User: The target is a DUF1877 domain-containing protein from Rhodobacterales, and the binder is an 80-residue minibinder.

Target sequence: MSLDFGFNRQDESVALWFHNHWDFLDMFTEEPLVQLETPNDFYVTRPMVSAVIKKIEAEMVENDQPVPAMPACHTQEFAMLEEAIPWDFHCAEPEDWEAALPHYRVLLYRLLADVRTDGCLICGWDA

Starting binder: SSNLSFKERRELRPYIHAAAFEFLGENALDDPSDDAAELVAKYNARLQRFISERLGREIDLTTQQLLIEVSMWLKARAAQ

Predicted starting complex, target first:
Amino acid sequence: MSLDFGFNRQDESVALWFHNHWDFLDMFTEEPLVQLETPNDFYVTRPMVSAVIKKIEAEMVENDQPVPAMPACHTQEFAMLEEAIPWDFHCAEPEDWEAALPHYRVLLYRLLADVRTDGCLICGWDA
Amino acid sequence: SSNLSFKERRELRPYIHAAAFEFLGENALDDPSDDAAELVAKYNARLQRFISERLGREIDLTTQQLLIEVSMWLKARAAQ
Repeated sequence: MSLDFGFNRQDESVALWFHNHWDFLDMFTEEPLVQLETPNDFYVTRPMVSAVIKKIEAEMVENDQPVPAMPACHTQEFAMLEEAIPWDFHCAEPEDWEAALPHYRVLLYRLLADVRTDGCLICGWDA
Repeated sequence: SSNLSFKERRELRPYIHAAAFEFLGENALDDPSDDAAELVAKYNARLQRFISERLGREIDLTTQQLLIEVSMWLKARAAQ
């Protein structure tokens, strides 16, 4: 079985996408969603992204993982964090959830910046 | 909203998936619908109960979580 999902900007460009990150998608579907016309699509709001960030940060604390302050998304420091994400991270379900959390956190801060710009994004999934 | 913590759902996901597929294989194989939202609307309560019974604890999945399981199952049914 495979899952593809992505977060799309209003101009239909892809802000973020994944193949088989089932548990990560599940973090967004835990609460009632604002559905679009198709049942596989939902609006992604700033409170929703912030809530997922908080859940990931809380789990990192519980795991005794460091949770350093996140640099602003326009900085080179943030770009270096993005570049440290394994090149194939998006393409397969992580085998080590704890090791994936810092990568998800970086990607979520980028996503939060995109939500501010667009007001909301659209998540679409195909499973 | 789910009655499971995220950690619990992550750990139970393969068992929830297997239980959902068992129910759908027993109850929806010959259903003429190929629309996941229609099947979720039809089977929601029975599917939730079956999953809970199979796992031995009360499970309360969101509609979106059920849509994902039914969508996967429909692809599997279509491939046979």

What does the site look like?

Model: It mixes acidic residues, including Asp23, Asp26, Glu30, Glu59 and Asp126, with the aromatic rings of Trp22, Trp97 and Trp125. The binder meets it mainly through helices 1 and 3. All structures and outcomes here are computational predictions about the interface, not measurements.

User: What is your verdict on T62K: a help, a hindrance, or neither?

Model: A predicted hindrance. In a binder loop, Thr62 hydrogen-bonds to the backbone of target Thr29 and rests against Glu30. The lysine mutant has no reliable placement, perhaps because a long side chain cannot reproduce that short-range bond. The starting design remains the running best.

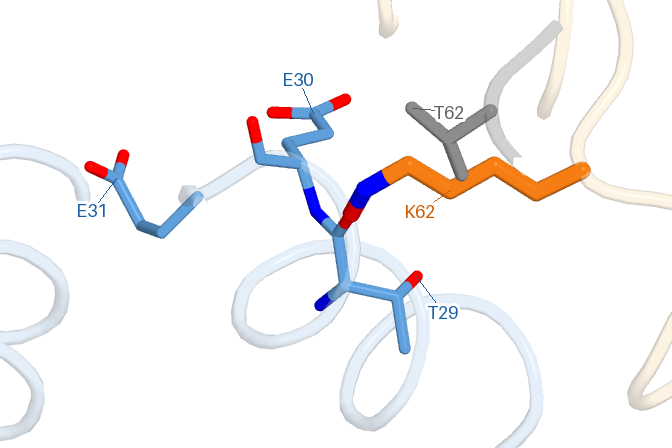
T62K near target Thr29, Glu30 and Glu31, with the old side chain gray, the new one orange and target residues blue. Here and below, any dashes link polar atoms that lie close in one sampled model; a bond that most other predictions lack is treated as absent in the text.

User: Would I68R with A76K compromise the binder's hold?

Model: Yes, that is the prediction. On binder helix 3, Ile68 lies against target Trp22 and Trp125, while Ala76 only grazes Met1. A charge may fit poorly between those rings, but the mutant's position is uncertain and neither mutation can be blamed alone.

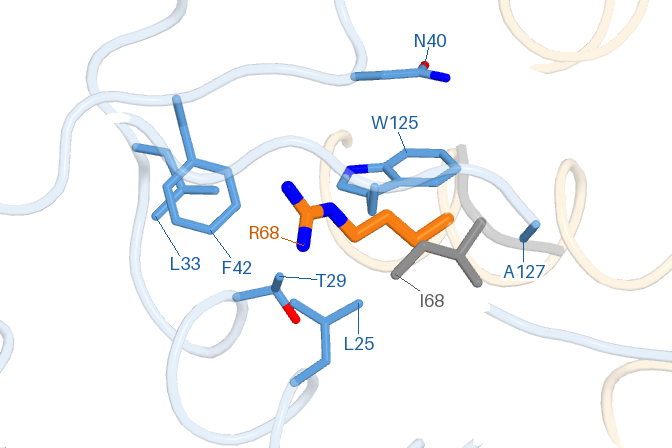
I68R laid onto the earlier pose, near target Leu25, Thr29 and Trp125.

User: What does S71A do to binding?

Model: Nothing notable; predicted binding holds steady, and serine stays. Either residue at this helix 3 position touches target Trp125, suggesting that the hydroxyl adds little.

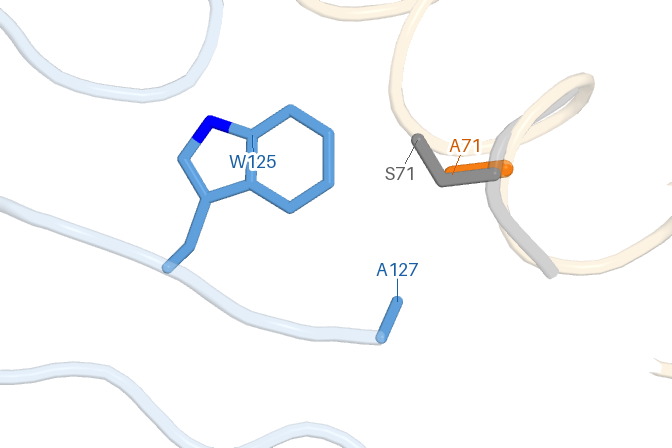
S71A beside target Trp125 and Ala127.

User: Is I68Y a help, a hindrance, or neither?

Model: A hindrance, as modelled. Isoleucine's fit against target Trp22 and Trp125 gives way to an uncertain arrangement. Tyrosine's larger, rigid ring may be too much for the space.

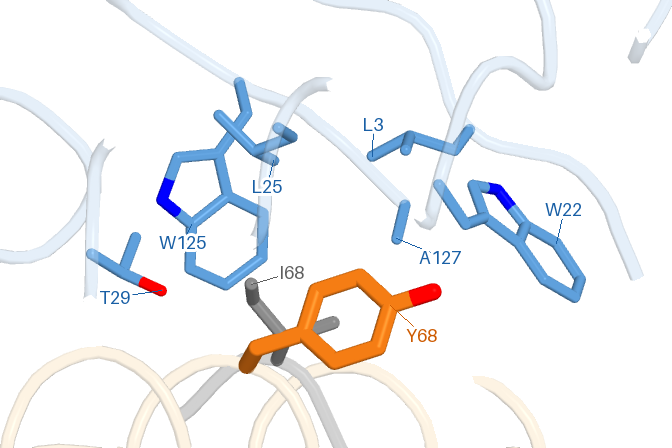
I68Y among target Trp22, Leu25 and Trp125.

User: Would R9D likely loosen the hold?

Model: Yes, a looser hold is expected. Arg9, on binder helix 1, forms a salt bridge with target Asp26, hydrogen-bonds to its backbone and leans on Glu30. Aspartate presumably repels both acids, though no dependable structure emerges to show it.

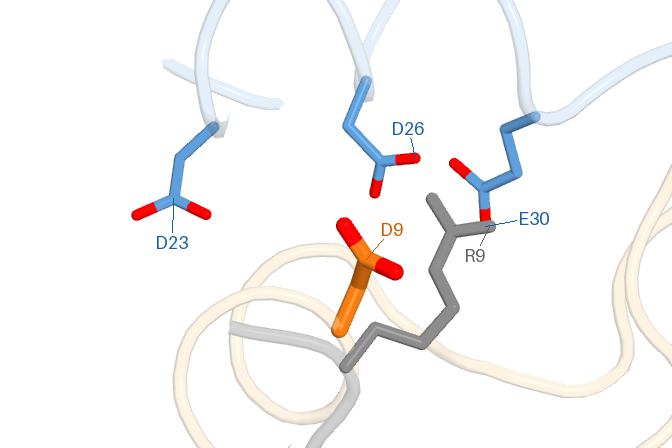
R9D laid onto the earlier pose, near target Asp23, Asp26 and Glu30.

User: What does Q64M do to binding?

Model: It strengthens predicted binding, and this mutant becomes the running best. On helix 3, Gln64 touches target Thr29, Leu33 and Trp125, and hydrogen-bonds to Gln35 and the Pro39 backbone. Methionine gives up those bonds, keeps the packing and extends it to Gln35 and Phe42. This largely hydrophobic patch may prefer a nonpolar neighbour to an amide.

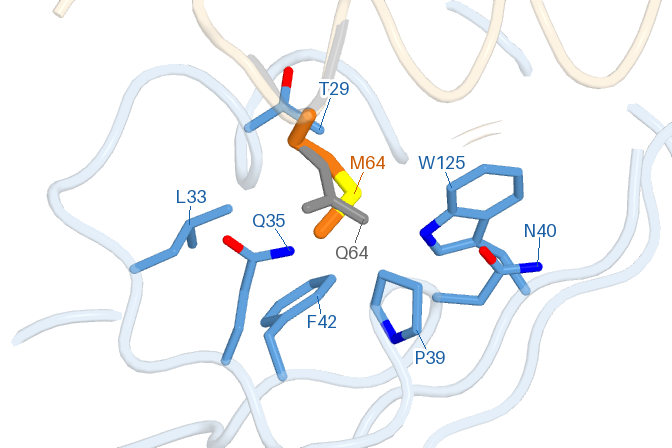
Q64M with target Thr29, Leu33, Gln35, Phe42 and Trp125.

User: And your verdict on R10H together with I68Y?

Model: A large predicted hindrance. Arg10, on binder helix 1, lies against target Asp23 and Trp97 and pairs with Glu59, a salt bridge that the shorter, mostly neutral histidine is unlikely to keep. The mutant cannot be placed with confidence. I68Y is already unfavorable alone, so histidine's share is unclear.

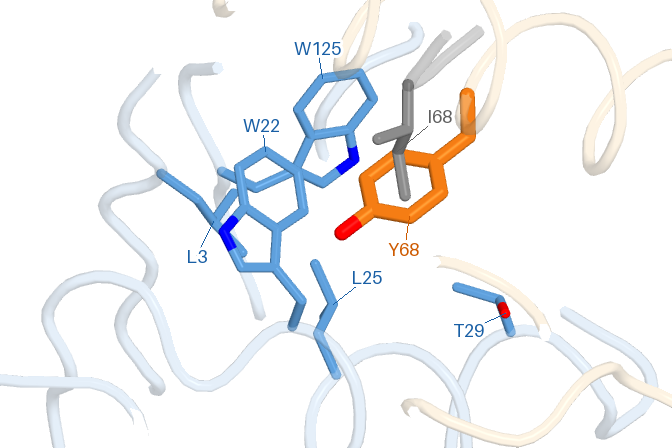
I68Y laid onto the earlier pose, near target Trp22, Leu25 and Trp125.

User: Would F6L with L29Q compromise the hold?

Model: Unlikely; the hold is predicted to tighten greatly, and both mutations join Q64M in the running best. On helix 1, Phe6 contacts target Asp23, Asp26, Met27 and Trp97, whereas leucine contacts Met27, Glu30 and Lys55. Binder loop residue 29 has no consistent target contact before or after, and binder Gln65 loses a hydrogen bond to target Thr29. Leucine may fit more comfortably, but the gain belongs to the pair.

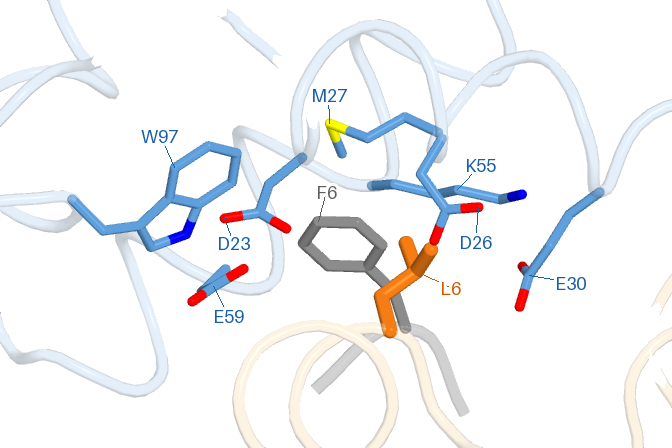
F6L among target Asp23, Met27, Glu30, Lys55 and Trp97.

User: What do R9L and S71N do together?

Model: They greatly weaken predicted binding. Binder Arg9 now has salt bridges to both target Asp26 and Glu30, while leucine merely rests on Asp26. Binder Asn71 still touches target Trp125. Elsewhere, binder Phe21 loses target Met1, and Gln65 its hydrogen bond to Asp26. The missing charge is a plausible cause, though it is not isolated here.

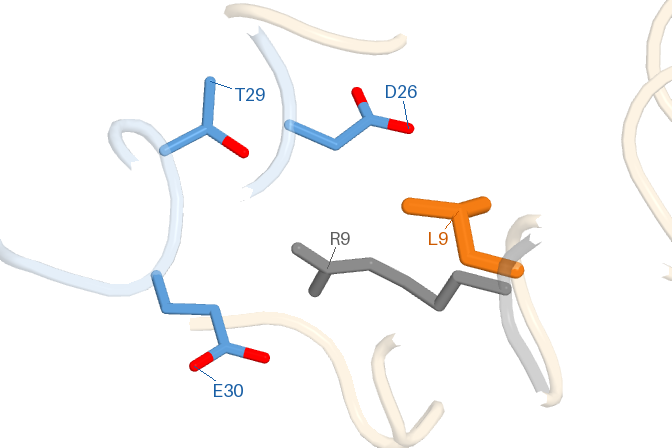
R9L beside target Asp26, Thr29 and Glu30.

User: Does R13Y help, hinder, or neither?

Model: It is predicted to hinder severely. Arg13, on binder helix 1, lies against target Trp22 and bridges to Asp23 and Glu93. Tyrosine cannot form salt bridges, which may explain why the mutant finds no convincing position.

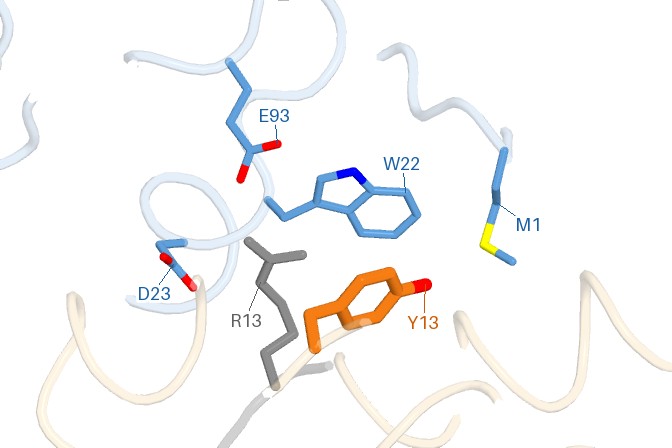
R13Y with target Trp22, Asp23 and Glu93.

User: Would L6W with R10H compromise the grip?

Model: Yes, badly, according to the prediction. Binder Trp6 trades leucine's contacts for target Asp23 and Trp97, hydrogen-bonding to the former. His10 replaces arginine's contacts with a hydrogen bond to target Glu93. The whole binder shifts, and its Arg9 swaps salt bridges with Asp26 and Glu30 for one with Asp23. The new contacts apparently fail to repay the losses, and either mutation could be responsible.

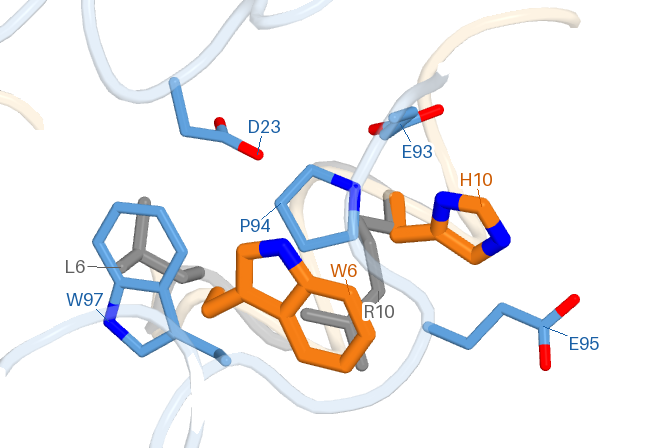
L6W and R10H, with the old binder laid onto the new pose, near target Asp23, Glu93 and Trp97.

User: What does R10F do to binding?

Model: It sharply weakens computed binding. Phenylalanine keeps the packing against target Asp23 and Trp97 but loses the Glu59 salt bridge. Binder Leu6 also trades target Glu30 for Glu59, and Gln65 loses its bond to Asp26. Packing alone seems insufficient at position 10.

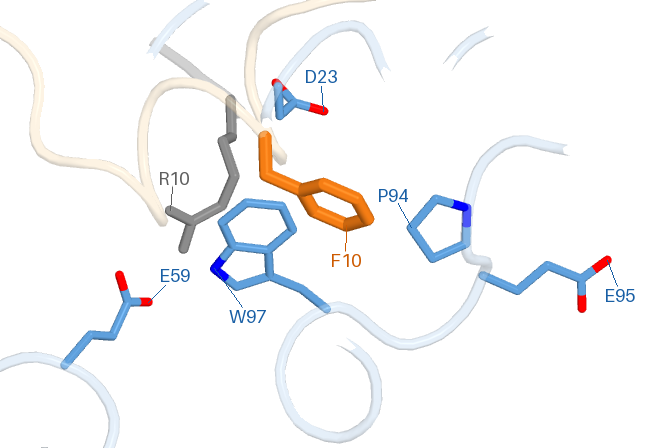
R10F near target Asp23, Glu59 and Trp97.

User: Your verdict on K75A?

Model: A major hindrance is predicted. Lys75, on binder helix 3, forms a salt bridge with target Asp126, touches Ala127 and hydrogen-bonds to its backbone. Alanine's side chain can make neither polar link, and the mutant's placement is unreliable, so lysine probably anchors this end of the helix.

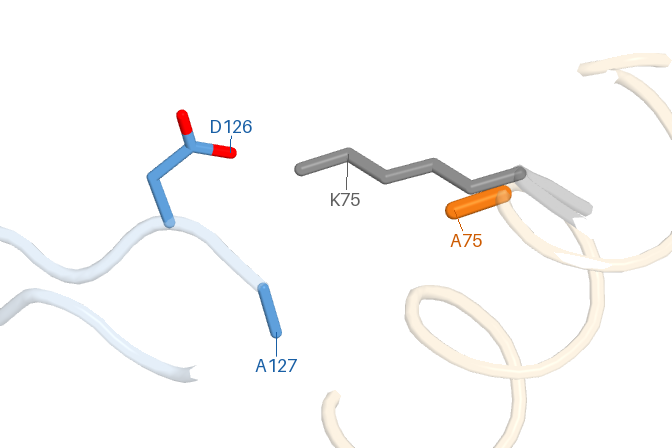
K75A beside target Asp126 and Ala127.

User: Would R9N likely compromise the hold?

Model: Yes, the modelled hold weakens. Asparagine only brushes target Asp26, both of arginine's salt bridges disappear, and binder Gln65 loses its bond to Asp26. A short, neutral amide seems to lack the reach and charge required.

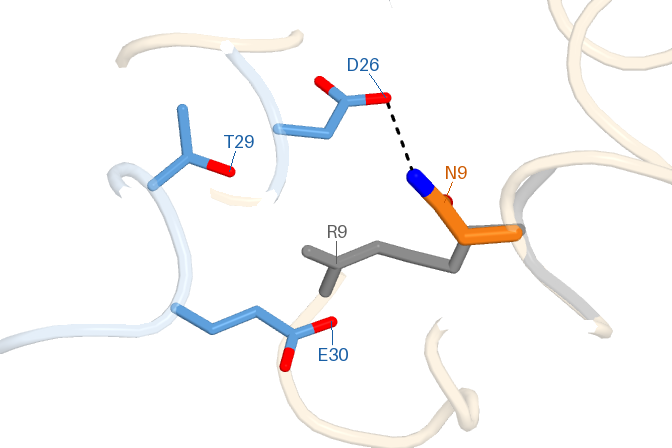
R9N near target Asp26, Thr29 and Glu30.

User: What do L4Y and L67I do together?

Model: They weaken predicted binding considerably. Leu4, in a binder loop, scarcely reaches target Glu30, while Leu67 on helix 3 rests on Trp125. Isoleucine branches nearer the backbone and might disturb that fit, but with two mutations and no trustworthy structure, the cause stays open.

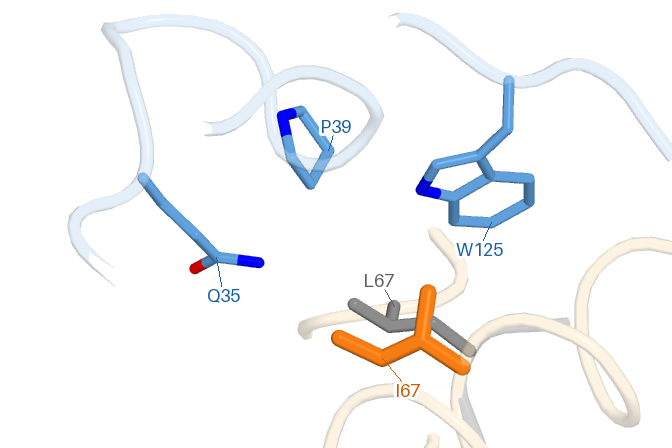
L67I with target Gln35, Pro39 and Trp125.

User: Is R9E a help, a hindrance, or neither?

Model: A large hindrance, as computed. As with aspartate, an acid replaces the arginine facing target Asp26 and Glu30, and no clear binding arrangement emerges. Charge repulsion probably compounds the loss of the salt bridges.

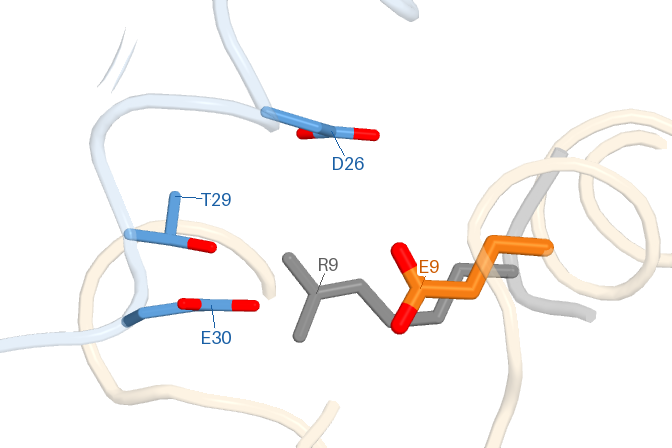
R9E beside target Asp26, Thr29 and Glu30.

User: Would R9K compromise the hold?

Model: Yes, a much weaker hold is predicted. Lysine keeps the salt bridge to target Glu30 but loses both links to Asp26. Positive charge alone therefore seems inadequate; arginine's broad guanidinium group can donate hydrogen bonds in a geometry that lysine cannot copy.

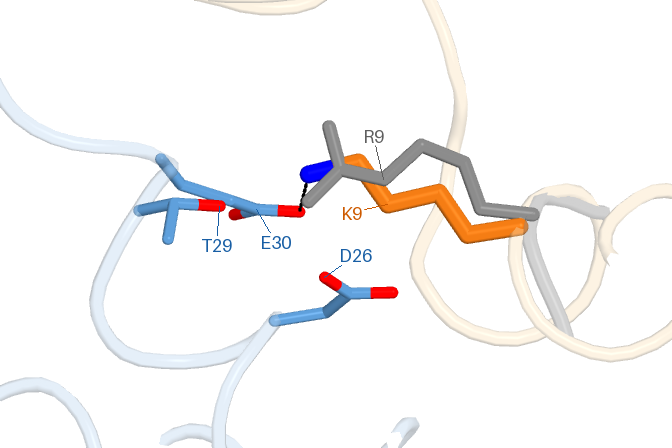
R9K with target Asp26, Thr29 and Glu30.

User: What does K75N do to binding?

Model: It weakens predicted binding. Asparagine keeps the hydrogen bond to the backbone of target Ala127, but loses the packing there and the Asp126 salt bridge. That surviving bond may be why it costs less than alanine.

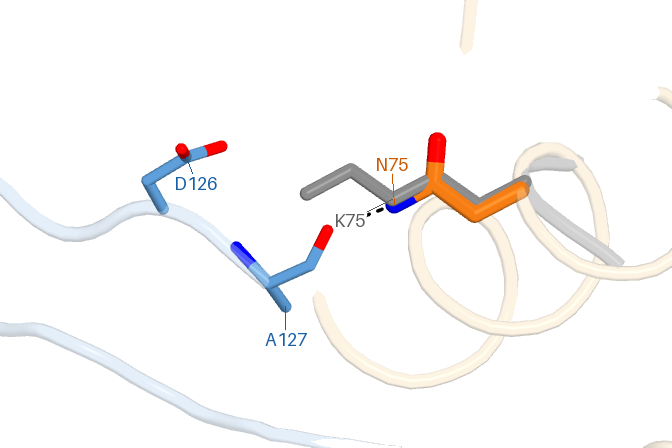
K75N near target Asp126 and Ala127.

User: What is your verdict on M64A?

Model: A predicted help, making this the running best. Methionine touches target Thr29, Leu33, Phe42 and Trp125, and alanine keeps only Thr29. However, binder Thr62 regains its Thr29 backbone bond and Glu30 contact, and binder Gln65 settles against Thr29. Gln65 gives up its bond to target Asp26, and binder Arg9 its bridge to Glu30. A small nonpolar residue may let the neighbouring loop sit better, so methionine's earlier advantage need not come from bulk.

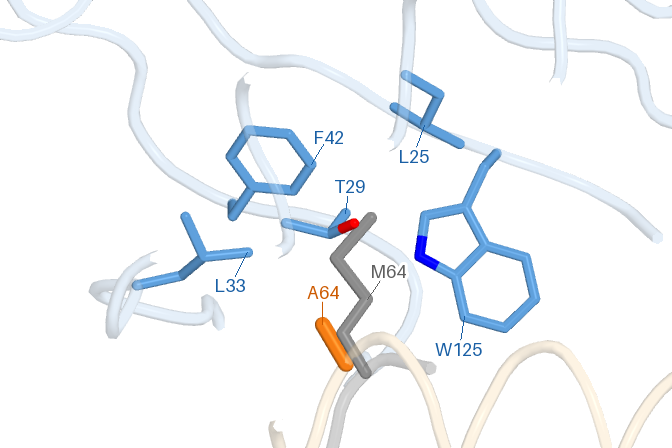
M64A among target Thr29, Leu33, Phe42 and Trp125.

User: Which design is best overall?

Model: The one carrying F6L, L29Q and Q64A relative to the start. Its predicted binding is far better, and its interface is modelled with confidence.

Final binder: SSNLSLKERRELRPYIHAAAFEFLGENAQDDPSDDAAELVAKYNARLQRFISERLGREIDLTTAQLLIEVSMWLKARAAQ

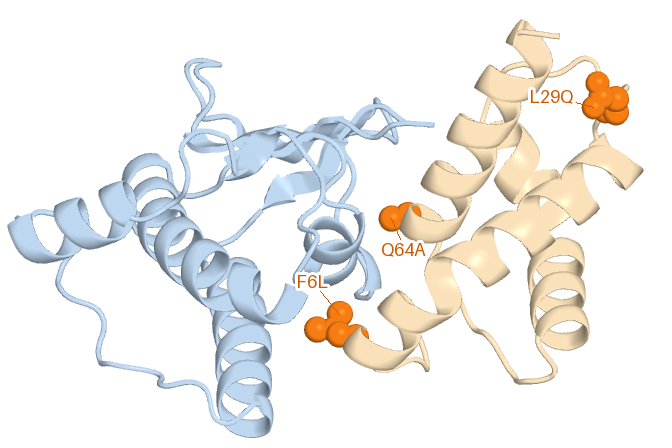
The final complex, with the target pale blue, the binder pale orange and side chains that differ from the start as orange spheres.

User: What does this target want from a binder?

Model: The predictions favor arginines along binder helix 1, facing the target's acids: Arg9 for Asp26, Arg10 for Glu59 and Trp97, and Arg13 for Asp23, Glu93 and Trp22. Leucine at position 6 is favored against target Met27, at least alongside L29Q.

On binder helix 3, they favor Leu67 and Ile68 against target Trp125, serine or alanine at 71, and Lys75 for target Asp126 and Ala127. Binder Met72 touches target Met1, Trp22 and Ala127, but is never varied. Position 64 does best small and nonpolar, with nearby Thr62 bonding to the target's backbone.

They disfavor replacing those arginines, even with lysine at 9, putting acids opposite the acidic patch, swapping Thr62 for lysine, placing bulky polar or charged residues at 68, and removing the charge at 75.